Client: The target is immunity protein 26 of a Xanthomonas polymorphic toxin system: MGDLISIPVDESRIAIGHVIDEGQELYLCVYQPLFGAHEGAPDLFGVEIALIARTGDELLWHGRWKVIGRQELPTNIPRPYHVVGTPDGLRLRTFDGKDVRAANEQDLIAYGYHFSVSNIKFSKVMRHIHGIEPYPDDYSKVTYGVSIKRSSLT

The starting minibinder is: MTADEFIEAVKKGGGNVSEQLKKISLEQRRKILQELIDRVTKIGDDNKEYYEDELEIVEMELQ

A model of the two together, with the target as the first chain:
Amino acid sequence: MGDLISIPVDESRIAIGHVIDEGQELYLCVYQPLFGAHEGAPDLFGVEIALIARTGDELLWHGRWKVIGRQELPTNIPRPYHVVGTPDGLRLRTFDGKDVRAANEQDLIAYGYHFSVSNIKFSKVMRHIHGIEPYPDDYSKVTYGVSIKRSSLT
Amino acid sequence: MTADEFIEAVKKGGGNVSEQLKKISLEQRRKILQELIDRVTKIGDDNKEYYEDELEIVEMELQ
Repeated sequence: MGDLISIPVDESRIAIGHVIDEGQELYLCVYQPLFGAHEGAPDLFGVEIALIARTGDELLWHGRWKVIGRQELPTNIPRPYHVVGTPDGLRLRTFDGKDVRAANEQDLIAYGYHFSVSNIKFSKVMRHIHGIEPYPDDYSKVTYGVSIKRSSLT
Repeated sequence: MTADEFIEAVKKGGGNVSEQLKKISLEQRRKILQELIDRVTKIGDDNKEYYEDELEIVEMELQ
């Protein structure tokens, strides 16, 4: 773990992703700044995180995303709780799927259901955040701030 | 492979759509993703954006 990923956003700039986990899916964060496409990976200690979500590895597999280095992970990586439906009603679970307690509608609003996103959503949202293109849908659930909020029990 | 066979393979493999897509050709992925989009559009499923995003990747690679 700790791989750094180049994520092209336009002809000259990349975003940088950081692989947190490599289980069944990747858990990936993307740092807020854009970087020059020909630079080596800078020291990312203390750099703001924009996005974080579970995702596949399709663009890595196809070679459009590339591993460009490895660094220690940032501290305070959020691991959101989520709600699942079961035959006995809604349950709140940890990020890794361990049962916590019964959940209600307030928990569903606060935490949401389990989700993952396509790789290309990271590229699209980063382009939008930096004013390169519009994004017509709600992307709040992949933002770092929402993930932090969802990592505390209420 | 049919969309139904793909769905069964996903279920057998623990629900990982991305992993199952990697096992089939780009042409097959395009056909399956389009079928899945058509199905979820009829019922208004929230997964539509995910399948559309995945189809976009496949189309990029087929160019």

What does the site look like?

Consultant: All structures and effects here come from comparing computer predictions, not from measurements. The target offers hydrophobic Leu59 and Ile120, acidic Asp57 and Glu58, and basic Arg64, Lys121 and Lys124. The binder's fourth helix sets Ile57 against the hydrophobic pair, rests Tyr50 on a loop, and meets the basic residues with Glu49, Asp53, Glu56 and Glu61. This design is our template until a mutant outranks it.

Client: What does Lys22Thr + Leu26Ile + Glu54Met do to the binder?

Consultant: It ranks far lower, with no reliable binding pose. In the template, Lys22 forms a salt bridge with target Asp57, Leu26 grazes target His62, and Glu54 hydrogen-bonds to target Ser118. Losing the polar links may be responsible, but the mutations cannot be separated.

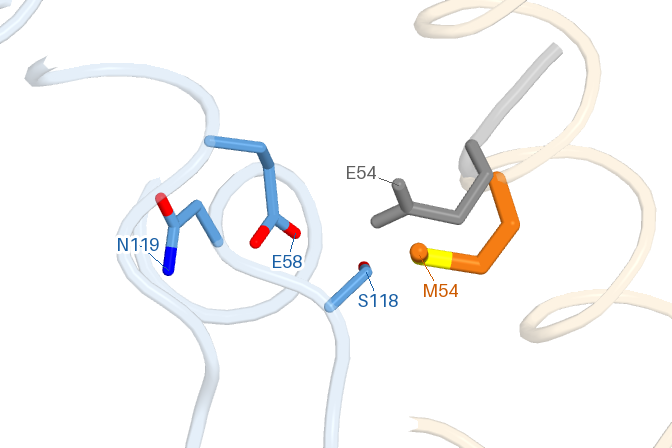
Glu54Met is shown with the old side chain gray, the new one orange, and target Glu58, Ser118 and Asn119 blue. Dashes in these pictures mark polar contacts in a single prediction; a bond that most other predictions lack is treated as absent in the text.

Client: And Arg29Tyr + Glu49Met + Ile57Tyr?

Consultant: Computed binding drops sharply, and the binder's placement becomes uncertain. Arg29 only brushes the target, but methionine cannot reproduce Glu49's salt bridge to target Lys121, and tyrosine may be too bulky for Ile57's place.

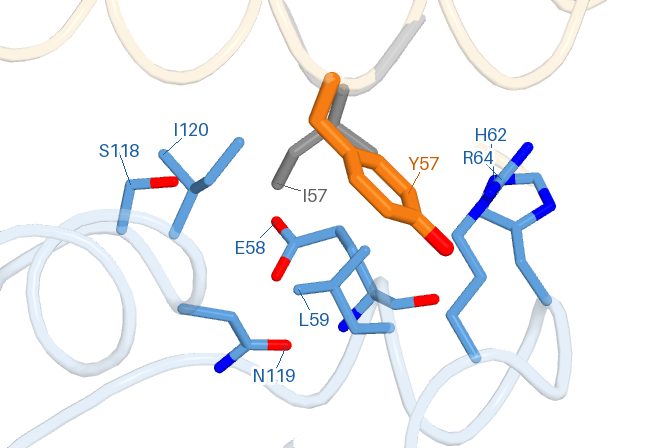
Ile57Tyr is overlaid on the template's pose near target Glu58, Leu59 and Ile120.

Client: How about Ser18Lys + Tyr50Phe + Glu54Gln?

Consultant: Predicted affinity is much lower, without a dependable pose. The mutant alters Ser18, which hydrogen-bonds to target Glu58, along with Tyr50 and Glu54, which lie against target Ser118. Even mild changes might upset this polar patch, though the culprit is unclear.

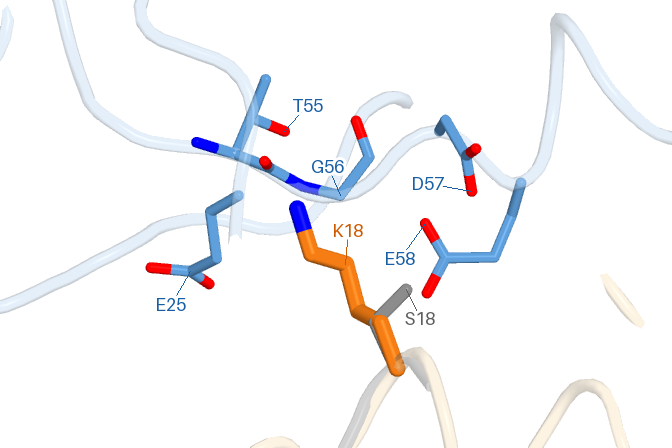
Ser18Lys is overlaid on the template's pose near target Glu25, Asp57 and Glu58.

Client: What happens with Asn47Gln?

Consultant: It ranks about the same, so the template stays. Neither amide keeps a steady hold on the target from this fourth-helix position. Binder Lys22 leaves target Trp61 at no evident cost.

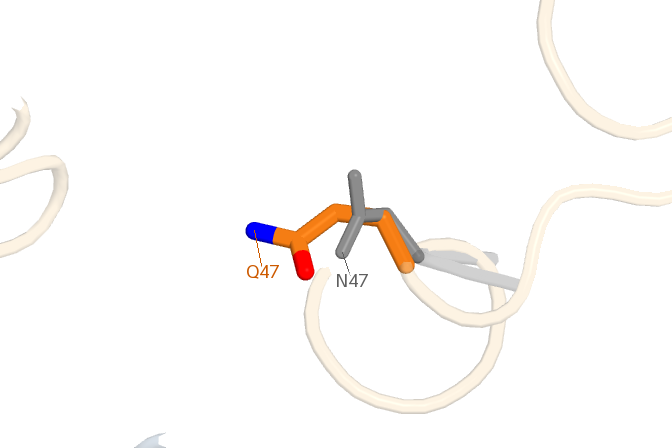
Asn47Gln is shown with no target residue close enough to draw.

Client: And Asp53Pro + Glu56Lys + Glu61Lys?

Consultant: This is predicted to impair binding severely, leaving no credible pose. Asp53 and Glu56 pair with target Lys124, and Glu61 with target Arg64. Lysines probably repel those partners, while proline may distort the helix.

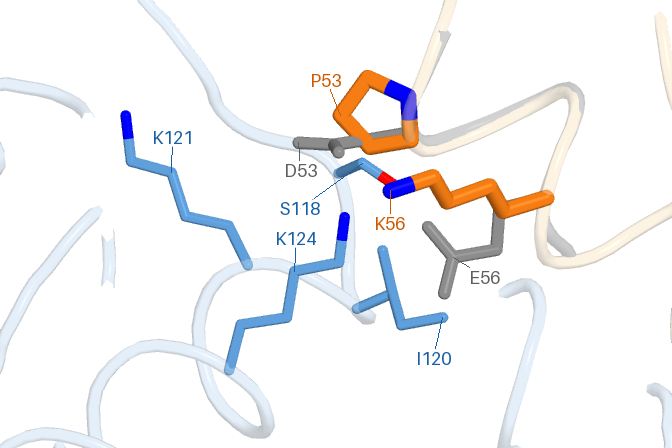
Asp53Pro and Glu56Lys are overlaid on the template's pose beside target Ile120 and Lys124.

Client: What about Asn16Phe?

Consultant: Computed binding goes up, and this becomes the template. In a binder loop, asparagine's hydrogen bond to the backbone of target Gln24 gives way to a ring lying against target Gln24 and Glu25. That packing apparently outweighs losses elsewhere: binder Ser18's bond to target Glu58 and binder Lys22's contact with target Trp61.

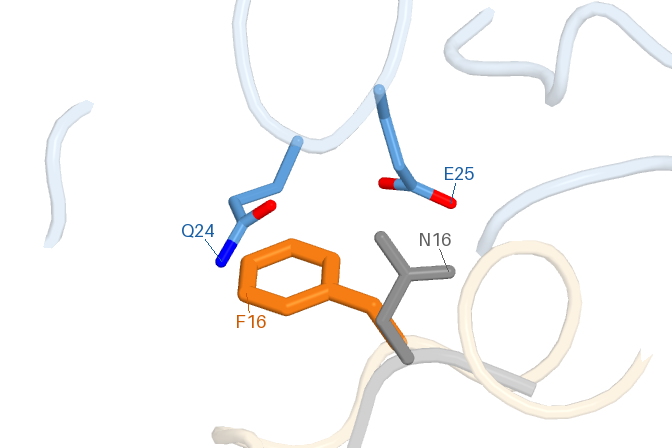
Asn16Phe is shown beside target Gln24 and Glu25.

Client: How does Leu21Ala fare?

Consultant: It ranks lower. Leu21, in the second helix, only skims target Glu58, and alanine makes no lasting contact. So small a loss explains little; leucine may also support the binder's fold.

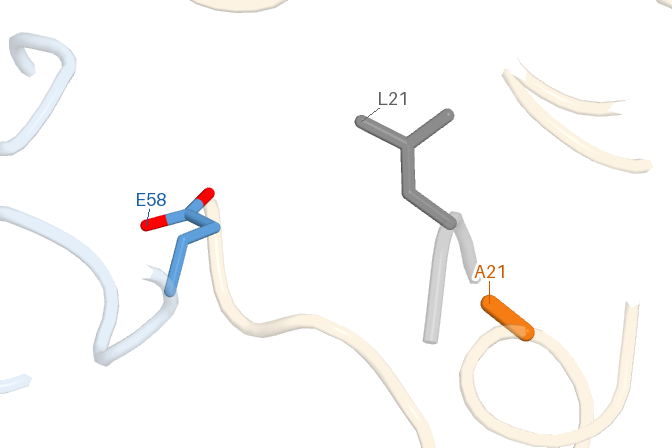
Leu21Ala is shown near target Glu58.

Client: And Ile57Tyr alone?

Consultant: Predicted affinity falls steeply, and no trustworthy pose remains. Isoleucine nestles against target Glu58, Leu59 and Ile120, where a long aromatic side chain probably cannot fit.

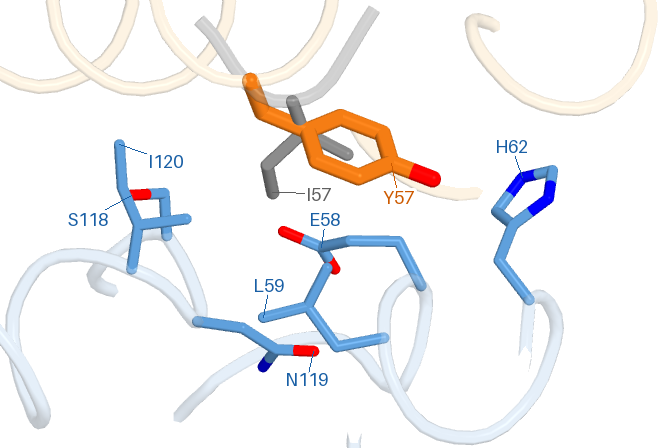
Ile57Tyr is shown among target Glu58, Leu59, His62 and Ile120.

Client: What of Lys22Tyr + Asp53Phe + Glu61Asn?

Consultant: That mutant ranks far lower and cannot be placed reliably. It removes the charges that pair with target Asp57, Lys124 and Arg64, plausibly weakening both the second and fourth helices' hold.

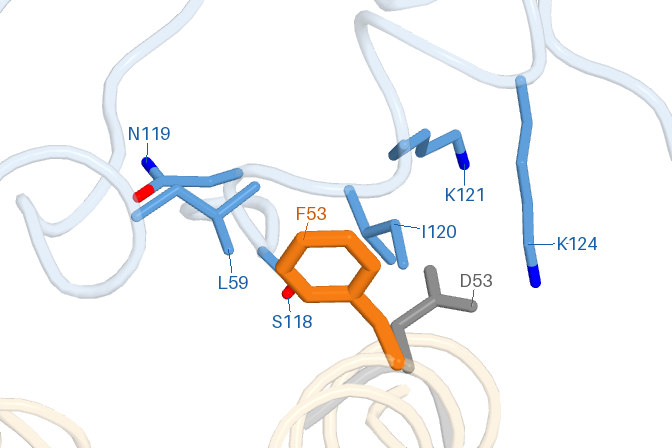
Asp53Phe is overlaid on the template's pose near target Ser118, Ile120 and Lys124.

Client: And Leu21Asn + Tyr50Lys + Glu56Trp?

Consultant: Computed binding goes far down, with the pose unresolved. Besides changing Leu21, this removes Tyr50's ring from target Ser116, Val117 and Ser118, and Glu56's charge from beside target Lys124. Any of these could contribute.

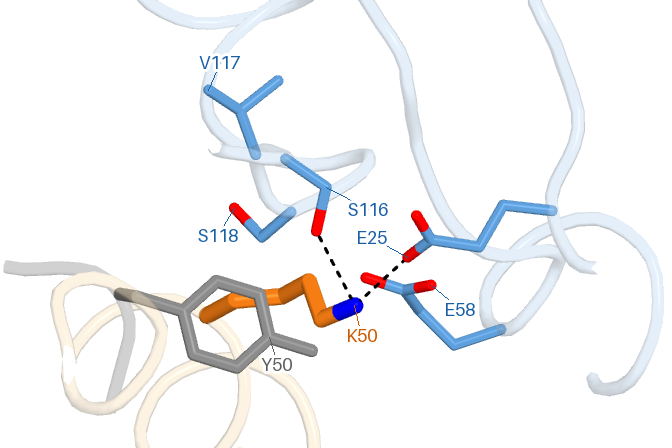
Tyr50Lys is shown beside target Ser116, Val117 and Ser118.

Client: What does Leu21Pro + Arg29Leu + Glu56Val do?

Consultant: It is predicted to impair binding greatly, and no convincing complex emerges. Leu21 and Arg29 hardly reach the target, but proline may break the second helix, and valine cannot form Glu56's salt bridge to target Lys124.

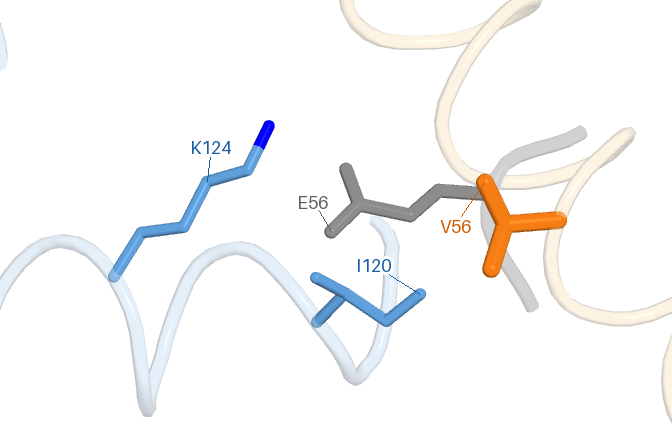
Glu56Val is shown near target Ile120 and Lys124.

Client: How about Phe16Glu + Tyr50Glu + Glu61Asp?

Consultant: Predicted affinity is far lower, with no settled pose. Rings that lie against target loops become acids, which probably costs packing, and the shorter Asp61 may struggle to reach target Arg64.

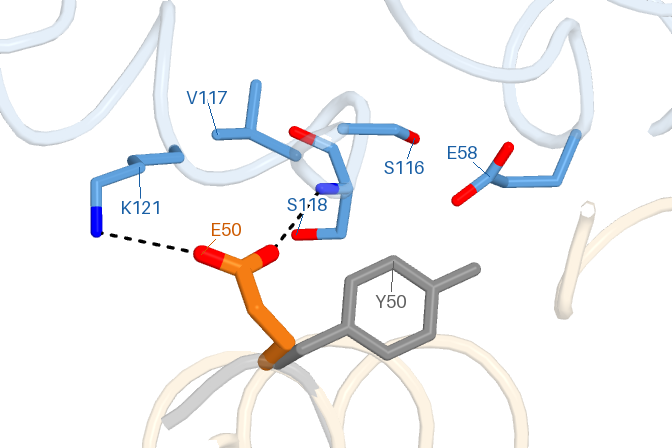
Tyr50Glu is shown near target Glu58, Val117 and Ser118.

Client: And Leu26Gln + Glu49Trp + Asp53Thr?

Consultant: It ranks much lower, and its placement is doubtful. Leu26 is peripheral, whereas Glu49 links to target Lys121 and Tyr135, and Asp53 to target Lys124. Removing both acids is a plausible cause, though not an isolated one.

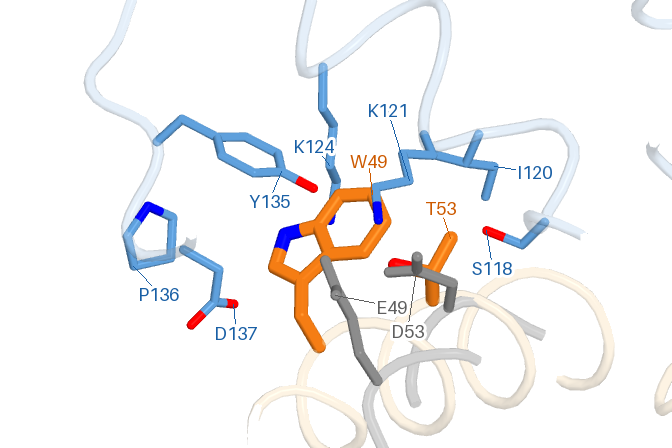
Glu49Trp and Asp53Thr are shown near target Lys121, Lys124 and Tyr135.

Client: What about Tyr50Glu by itself?

Consultant: Computed binding plunges, again without a reliable pose. Glutamate probably cannot replace the ring's broad contact with target Ser116, Val117 and Ser118, and it may be repelled by target Glu58.

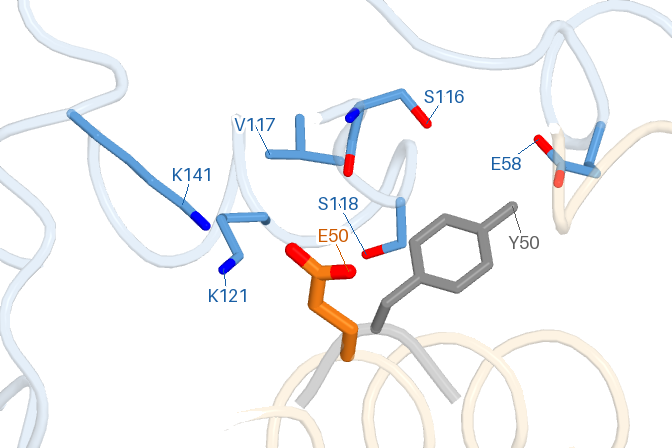
Tyr50Glu is shown with target Glu58, Ser116, Val117 and Ser118.

Client: And Glu61Gln?

Consultant: Predicted affinity is lower. Glutamine still leans on target His62 but loses the salt bridge and packing with target Arg64, and binder Met60's backbone hydrogen bond to that arginine also goes. Since the side chains are similar in size, charge appears to matter here.

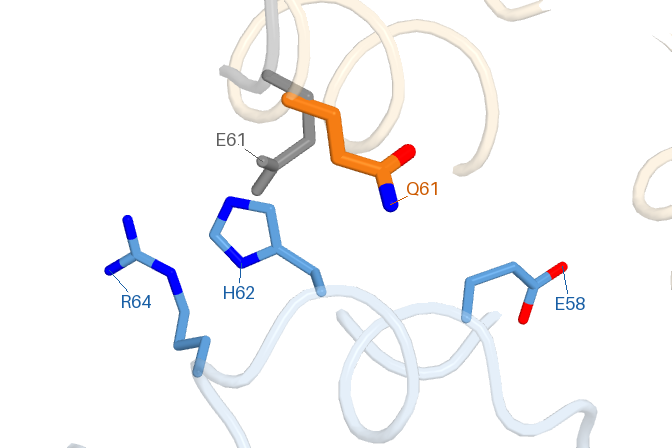
Glu61Gln is shown beside target His62 and Arg64.

Client: How does Asp53Ile fare?

Consultant: It ranks far lower, with no dependable placement. Aspartate sits against target Ser118 and Ile120 while pairing with target Lys124. Isoleucine lacks the charge and branches close to the backbone, which may crowd this spot.

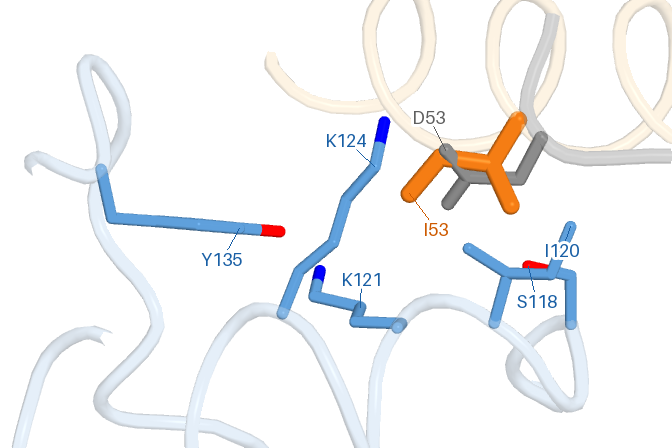
Asp53Ile is shown near target Ser118, Ile120 and Lys124.

Client: And Arg29Leu + Asp53Leu + Glu61Gln?

Consultant: Computed binding goes down, though a pose survives. Leu29 has no steady contact, and Gln61 hydrogen-bonds to target His62 and Arg64 without a salt bridge. Leu53 also forfeits its salt bridge but fits against target Ser118, Ile120, Lys121 and Lys124. This suggests that shape, as well as lost charge, lies behind Asp53Ile's larger drop, although the accompanying mutations blur the comparison.

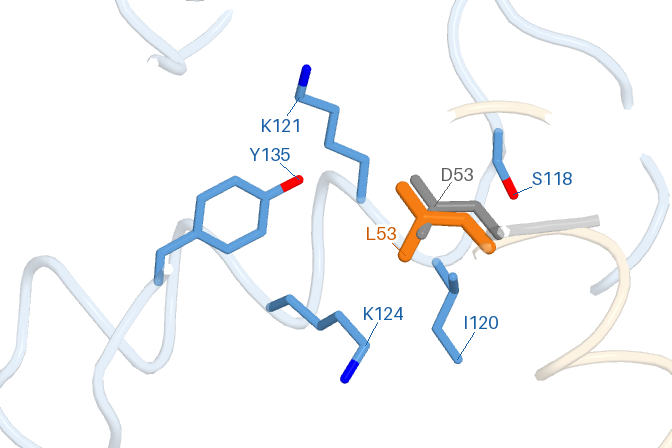
Asp53Leu is shown among target Ser118, Ile120, Lys121 and Lys124.

Client: What about Glu19Gln + Arg29Gln + Arg39Asn?

Consultant: This mutant ranks higher and becomes the template. Glu19, in the second helix, sits near the like charge of target Asp57; Gln19 instead hydrogen-bonds to the backbone of target Gln24. Gln29 gives up a faint touch on target Trp61 and His62, and loop position 39 has no steady contact either way. The change at 19 is the likeliest explanation, but no mutant isolates it.

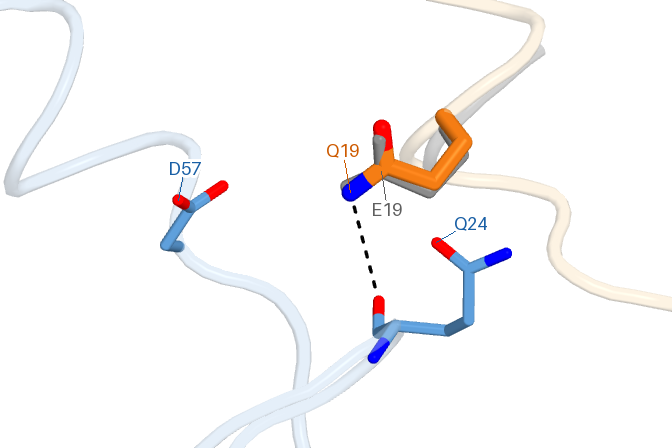
Glu19Gln is shown near target Gln24 and Asp57.

Client: Which design is best overall?

Consultant: The one carrying Asn16Phe + Glu19Gln + Arg29Gln + Arg39Asn, which ranks far higher than the start and has a confidently predicted interface: MTADEFIEAVKKGGGFVSQQLKKISLEQQRKILQELIDNVTKIGDDNKEYYEDELEIVEMELQ

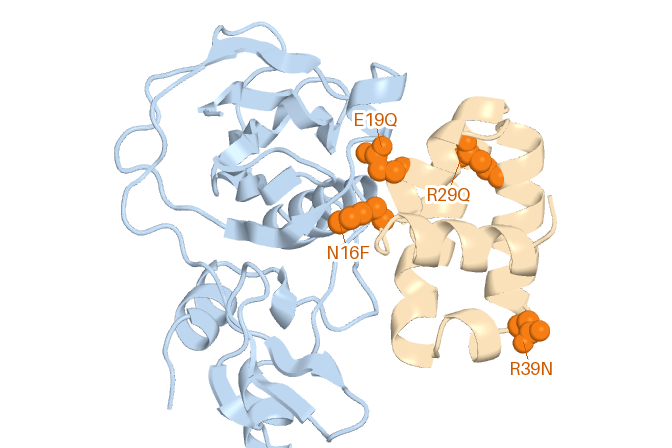
The whole final complex is shown with the target pale blue, the binder pale orange, and side chains that differ from the start as orange spheres.

Client: So what does this target want from a binder?

Consultant: The predictions favor a fourth helix with compact, hydrophobic Ile57 and aromatic Tyr50, plus acids facing the target's basic residues. Single mutations support keeping Asp53 and Glu61; the case for Glu49 and Glu56 rests on contacts and combined mutants, as it does for the polar links from Ser18, Lys22 and Glu54. Elsewhere on the binder, they favor an aromatic ring at 16, leucine at 21 and, tentatively, a neutral hydrogen-bonding side chain at 19.

They disfavor tyrosine's bulk at 57, an acid at 50, isoleucine at 53 and loss of charge at 61. Prolines within helices and lysines facing the target's basic residues also look best avoided, though those appear only in combination.